The target is the ClpX-type ZB domain-containing protein from Botrimarina mediterranea.

Target sequence: MAKPDPEDGRWNFAPDDLGGLIFRFSRYFRPKIGPYRPASWDHDHCECCWKKIMEEGGDAESGWVTQLHDEDRWICGECFTDFREALDWRIEATKGH

Starting binder: GVSREEVIKLGRKILNLQQWILKKKIIPEKVEEAKKVLEEEIKKFEKKIEKMPEEEVSKNYKILIDELVDEYLEKLKEKGLLQ

Structure prediction before any mutation:
């Protein structure tokens, strides 16, 4: 697997606390848990490149998501491919049967 | 939660990332001017963050950084620094 160029600016930004976690590929949905969720919370960001991940009109509408400390953590498809092996981001195993 | 200092550092890291992403779109002769815009926007952001209660910063930092990035990009366009 090709790794990003060492000069890629994302190396200085990519998170270092998601190693070993299991990600699933998902469409973005606004969080709907809790009666007091602000109506203005309509997107999140790729933690590597900061592009907007939102239901419509963002830089992406889907991405890889994991959960840490009760928060969703998002990585866009491009950054997941580029960084997953170096940072040990894992994919949910599918049921074989 | 995140501290004011962590949010300011994050904002700088994100603007540096944006500058790296945009380097092909910045007019080559204007690179130094674009770096000055980055530093000016960071200075404004630092002052804004320093005036806010820390719990408001920790709660809203993603929105605050969205605004920082938007203002940086708008300033680059306003000054004619992008191809």
């Amino acid at each position: 697997m090709a790794k990003p160029d060492p000069e890629d600016g994302r190396w200085n930004f990519a998170p270092d606390d998601l190693g070993g976690l299991i990600f699933r590929f998902s469409r973005y949905f606004r969080p709907k848990i809790g009666p007091y969720r602000p109506a203005s919370w309509d997107h999140d960001h790729c933690e590597c490149c900061w592009k907007k991940i939102m239901e419509e009109g963002g830089d992406a509408e889907s991405g890889w998501v994991t959960q840490l400390h009760d928060e969703d953590r998002w990585i866009c498809g491009e950054c997941f491919t580029d960084f997953r092996e170096a940072l040990d981001w894992r994919i949910e195993a599918t049921k074989g049967h | 939660g995140v501290s004011r200092e962590e949010v300011i550092k994050l904002g700088r890291k994100i603007l540096n990332l944006q500058q790296w992403i945009l380097k092909k779109k910045i007019i080559p002769e204007k690179v130094e001017e674009a770096k000055k815009v980055l530093e000016e926007e960071i200075k404004k952001f630092e002052k804004k963050i320093e005036k806010m209660p820390e719990e408001e910063v920790s709660k809203n930092y993603k929105i605050l950084i969205d605004e920082l990035v938007d203002e940086y990009l708008e300033k680059l366009k306003e000054k004619g620094l992008l191809q």

All structures and binding effects described here were predicted by computer, not measured in a laboratory.

The first step mutated Asp66 to Ser in the binder's third helix, where the aspartate hydrogen-bonded to the target's His43 and His45. The variant underperformed the starting design in silico, which remained the parent. It could not be placed reliably on the target. Serine is shorter and uncharged, and probably could not stand in for a carboxylate reaching both histidines.

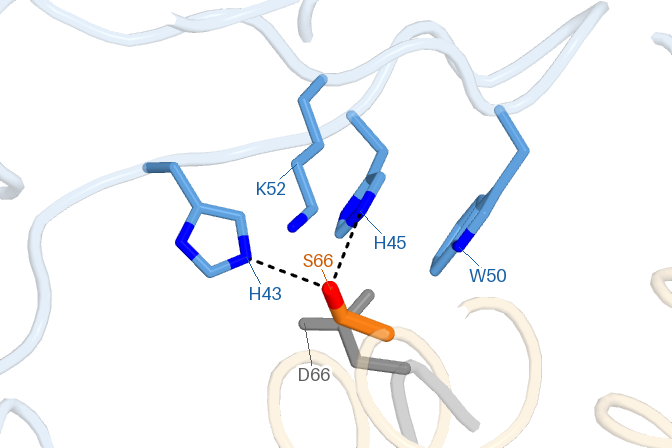
Asp66 to Ser near the target's His43, His45, Trp50 and Lys52, with the old side chain gray, the new one orange and target residues blue. Throughout, dashed lines are the polar contacts of just the one model drawn; the text goes by what most predictions agree on, which may be fewer bonds.

Next came Ile14 to Lys in the first helix, together with Lys62 to Gln in the third. Ile14 had rested against the target's Phe13 and Trp50, while Lys62 lay on the target's Trp41 and formed a salt bridge with its Asp44. In silico, the pair underperformed and was dropped. No dependable binding pose emerged. Putting a charge against aromatic rings could be costly, as could removing a salt bridge, and this step could not separate the two.

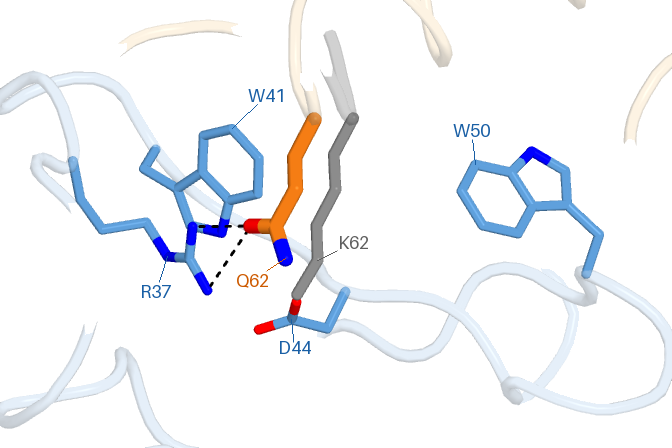
Lys62 to Gln, with the target's Arg37, Trp41, Asp44 and Trp50.

The third step combined Leu10 to Met with Trp20 to Thr, both in the first helix. The leucine had contacted the target's Phe13, and the tryptophan had covered its Asp8 and Gly9. This variant underperformed the parent in silico, and its position on the target was uncertain. Threonine offers far less surface than tryptophan, a plausible cause, though the methionine may have contributed.

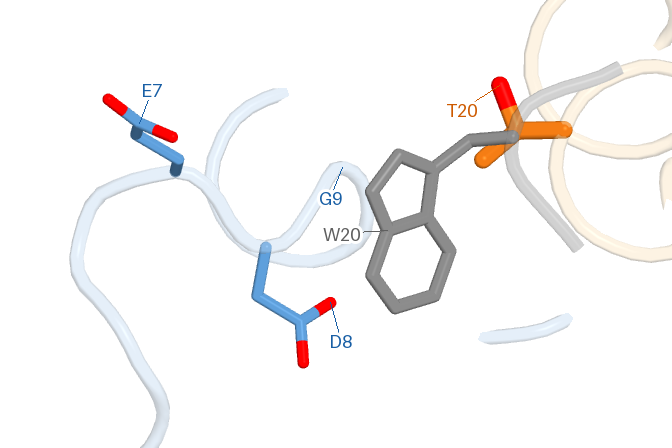
Trp20 to Thr beside the target's Glu7, Asp8 and Gly9.

The binder's Lys13, which leaned on the target's Phe13, was then changed to Gln. The computed result was about level with the parent, so lysine stayed. Glutamine met the same ring, suggesting that this contact relied on the side chain's carbon stretch more than on its charge.

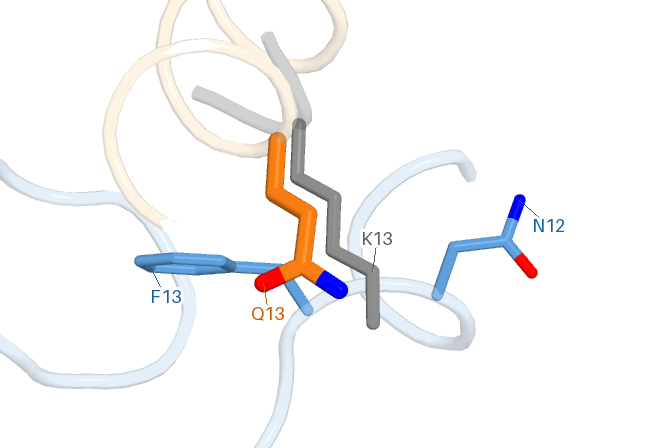
Lys13 to Gln, with the target's Asn12 and Phe13.

Leu17 to Met altered a first-helix residue nestled among the target's Arg10, Phe13 and Cys49. The mutation underperformed in silico and was set aside. The model gave no trustworthy pose. Both residues are hydrophobic, so the likely difference was shape: branched leucine may fill this spot better than slender, flexible methionine.

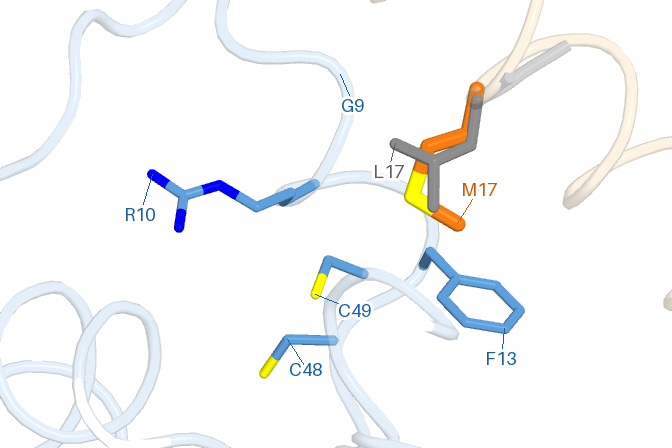
Leu17 to Met, overlaid on the parent's pose, with the target's Gly9, Arg10, Phe13, Cys48 and Cys49.

The following step changed Ile14 to Leu, at the binder position facing the target's Phe13 and Trp50. It outperformed the parent in silico and took its place. Leucine kept both aromatic partners, and the binder's Lys62 now sat near the target's Arg37, a like-charge pairing unlikely to help. The contacts therefore did not explain the gain. Leucine branches farther from the backbone and favors helices more than isoleucine, either of which might have mattered.

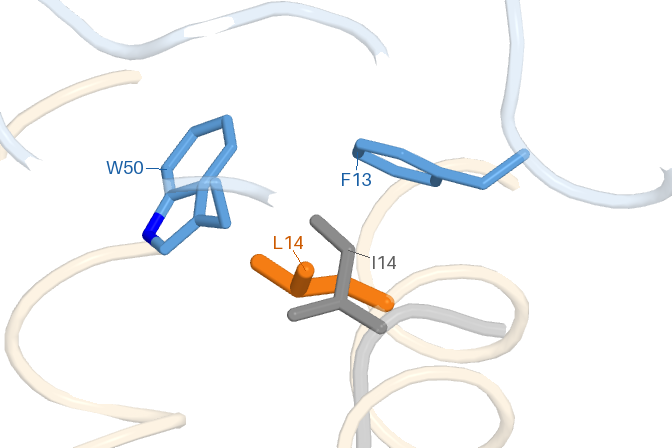
Ile14 to Leu against the target's Phe13 and Trp50.

Glu78 to Lys reversed a charge late in the third helix, at a position with no lasting target contact. Variant and parent performed about equally in silico, and the mutation was not kept. The lysine also stayed clear of the target, which probably explains the indifference. A contact between the binder's Lys59 and the target's Tyr36 disappeared at no evident cost.

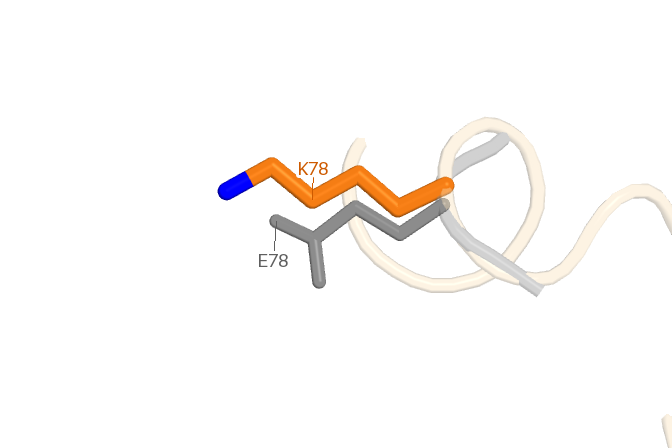
Glu78 to Lys, with the old binder overlaid on the new pose and no target residue near enough to draw.

Trp20 to Tyr exchanged the aromatic residue lying over the target's Asp8 and Gly9. Here the variant underperformed in silico, leaving tryptophan in place. Tyrosine touched the same residues, and the binder's Ile21 even gained contact with the target's Cys49. The contacts offered no clear explanation, though tryptophan's broader ring system may cover this stretch more fully.

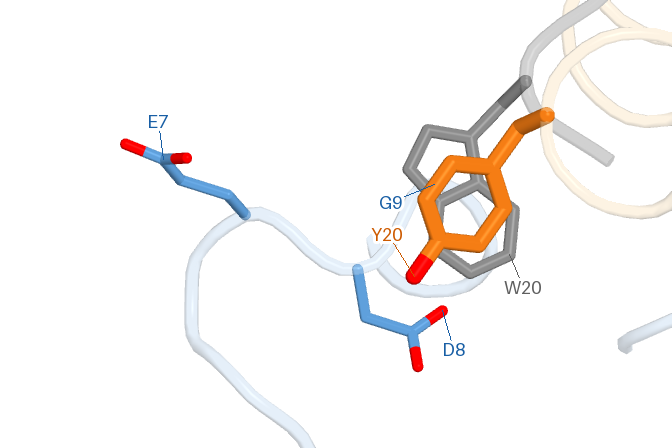
Trp20 to Tyr, with the target's Glu7, Asp8 and Gly9.

In the third helix, Tyr61 only grazed the target's Glu71, and the next step mutated it to Phe. This roughly matched the parent in silico and was not adopted. Phenylalanine made no persistent target contact, and the binder's Lys62 lost its salt bridge to the target's Asp44. Neither interaction seemed essential in this background.

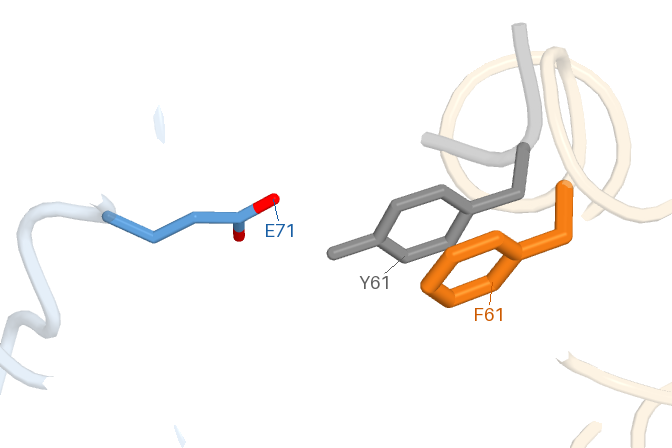
Tyr61 to Phe near the target's Glu71.

Ile21 to Tyr, in the first helix, was then paired with Leu81 to Val, in the binder's tail. Ile21 had brushed the target's Cys49, while Leu81 had no regular partner on the target. Together they outperformed the parent in silico, and both were carried forward. Tyr21 lightly touched the target's Arg10 and Cys49, Val81 stayed away from the interface, and the binder's Leu17 added contact with the target's Gly9. The first helix may have settled more snugly, but neither mutation was tested alone.

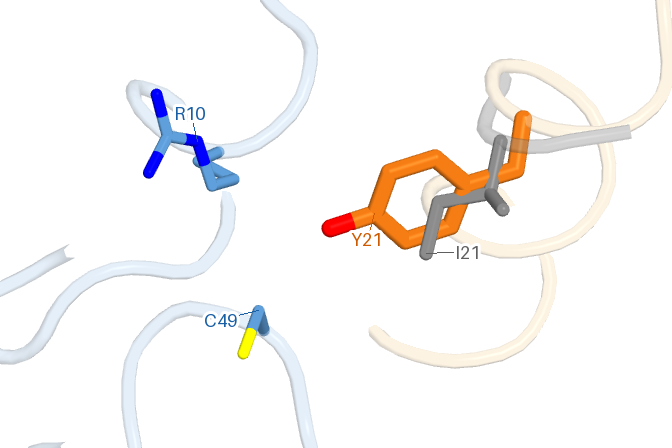
Ile21 to Tyr, with the target's Arg10 and Cys49.

Another step combined Leu17 to Arg with Tyr61 to Leu. In the new parent, Leu17 contacted the target's Gly9, Arg10, Phe13 and Cys49, and Tyr61 hydrogen-bonded to its Glu71. The variant underperformed by a wide margin in silico and was discarded. No convincing complex was predicted. A long, positive side chain in a mostly nonpolar spot beside the target's Arg10 was a likely culprit, although the change at position 61 could have added to the loss.

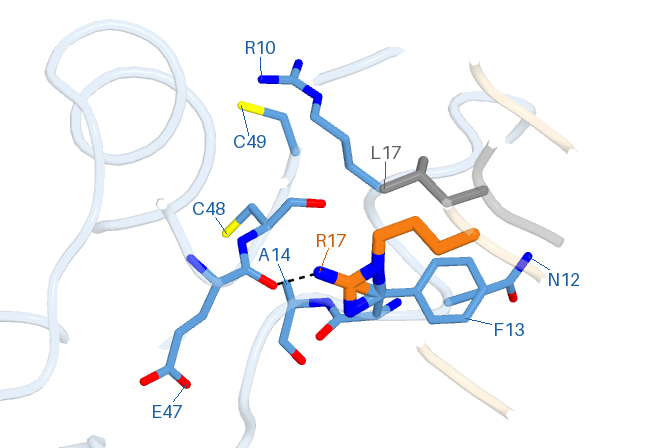
Leu17 to Arg among the target's Arg10, Asn12, Phe13, Ala14, Glu47, Cys48 and Cys49.

Leu10 to Thr put a smaller, more polar residue where the binder met the target's Phe13. Performance in silico hardly moved, and the parent was retained. Threonine only skimmed the ring, and a salt bridge from the binder's Lys62 to the target's Glu71 was lost. Close packing at position 10 appeared to be dispensable.

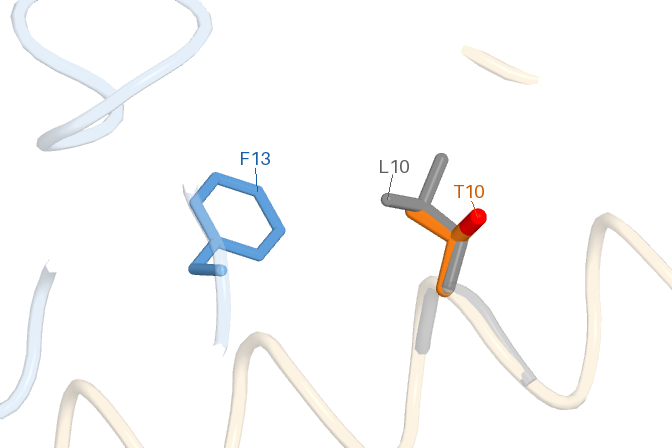
Leu10 to Thr next to the target's Phe13.

Ile65 to Leu changed the third-helix residue resting on the target's Trp50. This mutation far outperformed the parent in silico, and the variant became the new parent. Leucine still lay against Trp50. Elsewhere, the binder's Tyr21 gained a hydrogen bond to the backbone of the target's Cys49, and its Lys62 pressed against the target's Asp44. A better fit on the tryptophan may have let both helices seat more closely.

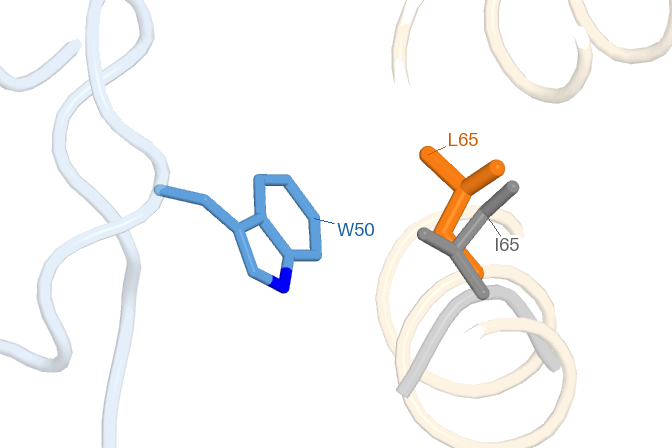
Ile65 to Leu against the target's Trp50.

Lys51 to Glu, in the second helix, came with Tyr61 to Met. Lys51 had no sustained target contact, whereas Tyr61 both touched and hydrogen-bonded to the target's Glu71. The pair came out about even with the parent in silico and was not kept. Neither new residue engaged the target. The binder lost Tyr21's backbone hydrogen bond and Lys62's bridge to Glu71, while its Tyr21 and Val69 settled against the target's Cys49 and Trp50, respectively. That packing may have offset the polar losses.

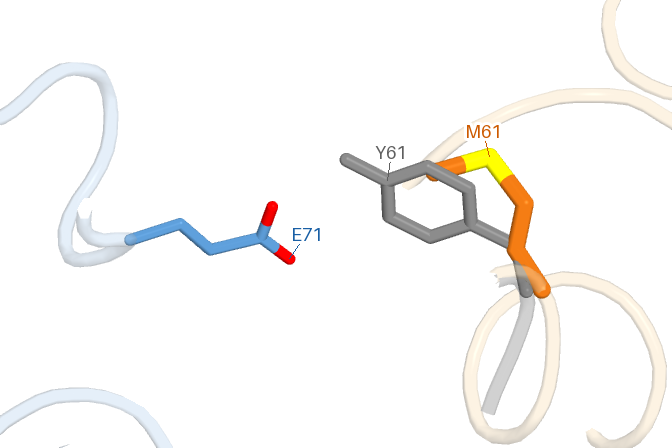
Tyr61 to Met near the target's Glu71.

Leu14 to Val was tried alongside Val69 to Glu. Leu14 sat against the target's Phe13 and Trp50, and Val69, in the third helix, just reached that same tryptophan. In silico, the combination underperformed badly and was rejected. Val14 kept both partners, Glu69 hydrogen-bonded to Trp50, and the binder's Lys13 gained contact with Phe13. However, Tyr21's backbone hydrogen bond, Lys62's bridge to Glu71 and Asp66's packing against the target's His45 all vanished. The smaller valine, the added charge or both may have disturbed the fit around the aromatic rings.

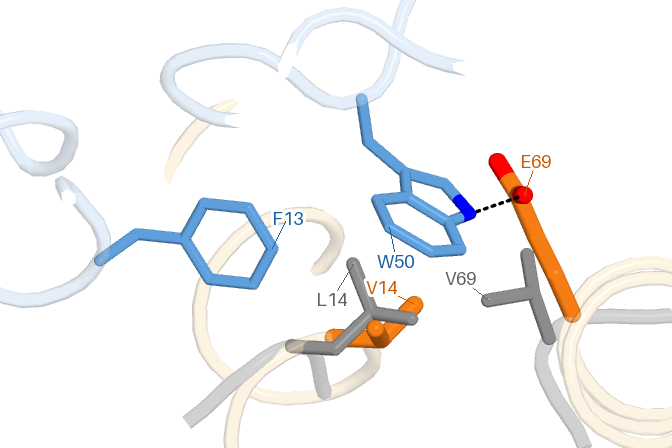
Leu14 to Val and Val69 to Glu, with the target's Phe13 and Trp50.

Leu17 to Ala was combined with Tyr61 to Phe. The leucine had been lodged among the target's Arg10, Phe13 and Cys49, and the tyrosine had lain against its Glu71 with a hydrogen bond. The variant heavily underperformed in silico, so the parent stood. Ala17 made only glancing contact with the target's Gly9 and Phe13, as did Phe61 with Glu71. The binder's Val69 gained contact with Trp50, but Tyr21's backbone bond and Lys62's packing on Asp44 were lost. Since Phe61 had been tolerated in an earlier parent, the space left by alanine was the likelier cause.

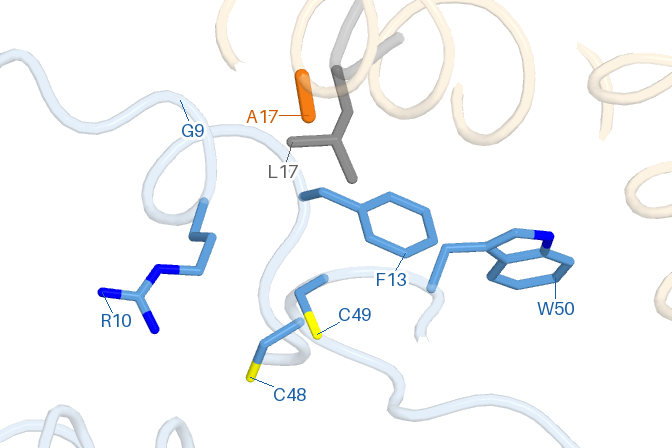
Leu17 to Ala, with the target's Gly9, Arg10, Phe13, Cys48, Cys49 and Trp50.

The best design overall carried Ile14 to Leu, Ile21 to Tyr, Ile65 to Leu and Leu81 to Val. It far outperformed the starting binder in silico, with a confidently predicted interface.

Final binder: GVSREEVIKLGRKLLNLQQWYLKKKIIPEKVEEAKKVLEEEIKKFEKKIEKMPEEEVSKNYKILLDELVDEYLEKLKEKGVLQ

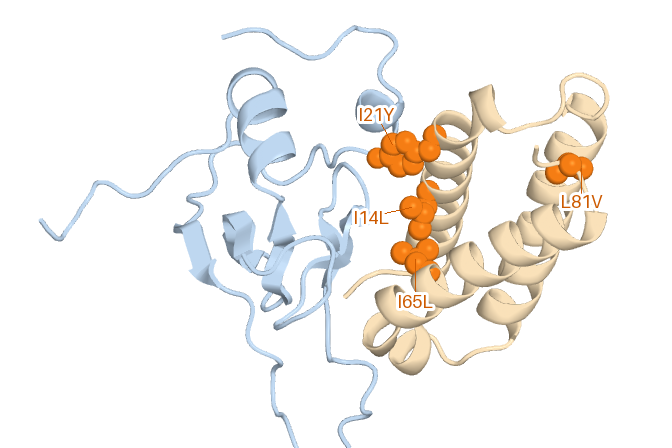
The final complex, with the target pale blue, the binder pale orange and the side chains that differ from the start as orange spheres.

For this target, the predictions favor well-shaped hydrophobic side chains around its Phe13, Cys49 and Trp50. Leucine was preferred to isoleucine at binder positions 14 and 65, and every variant that replaced Leu17 underperformed. They also favor a broad tryptophan at binder position 20, over the target's Asp8 and Gly9, and aspartate at 66 for its His43 and His45. Tyr21, which bonded to the target's backbone, and Lys62, which paired with its Asp44 and Glu71, are reasonable to keep, though neither was tested alone. Binder positions 10, 13, 51, 61 and 78 tolerated some change. The predictions argue against smaller side chains at 17, 20 and 66 and, more tentatively because those mutations came in pairs, against shrinking Leu14 or adding charge at 14, 17 or 69.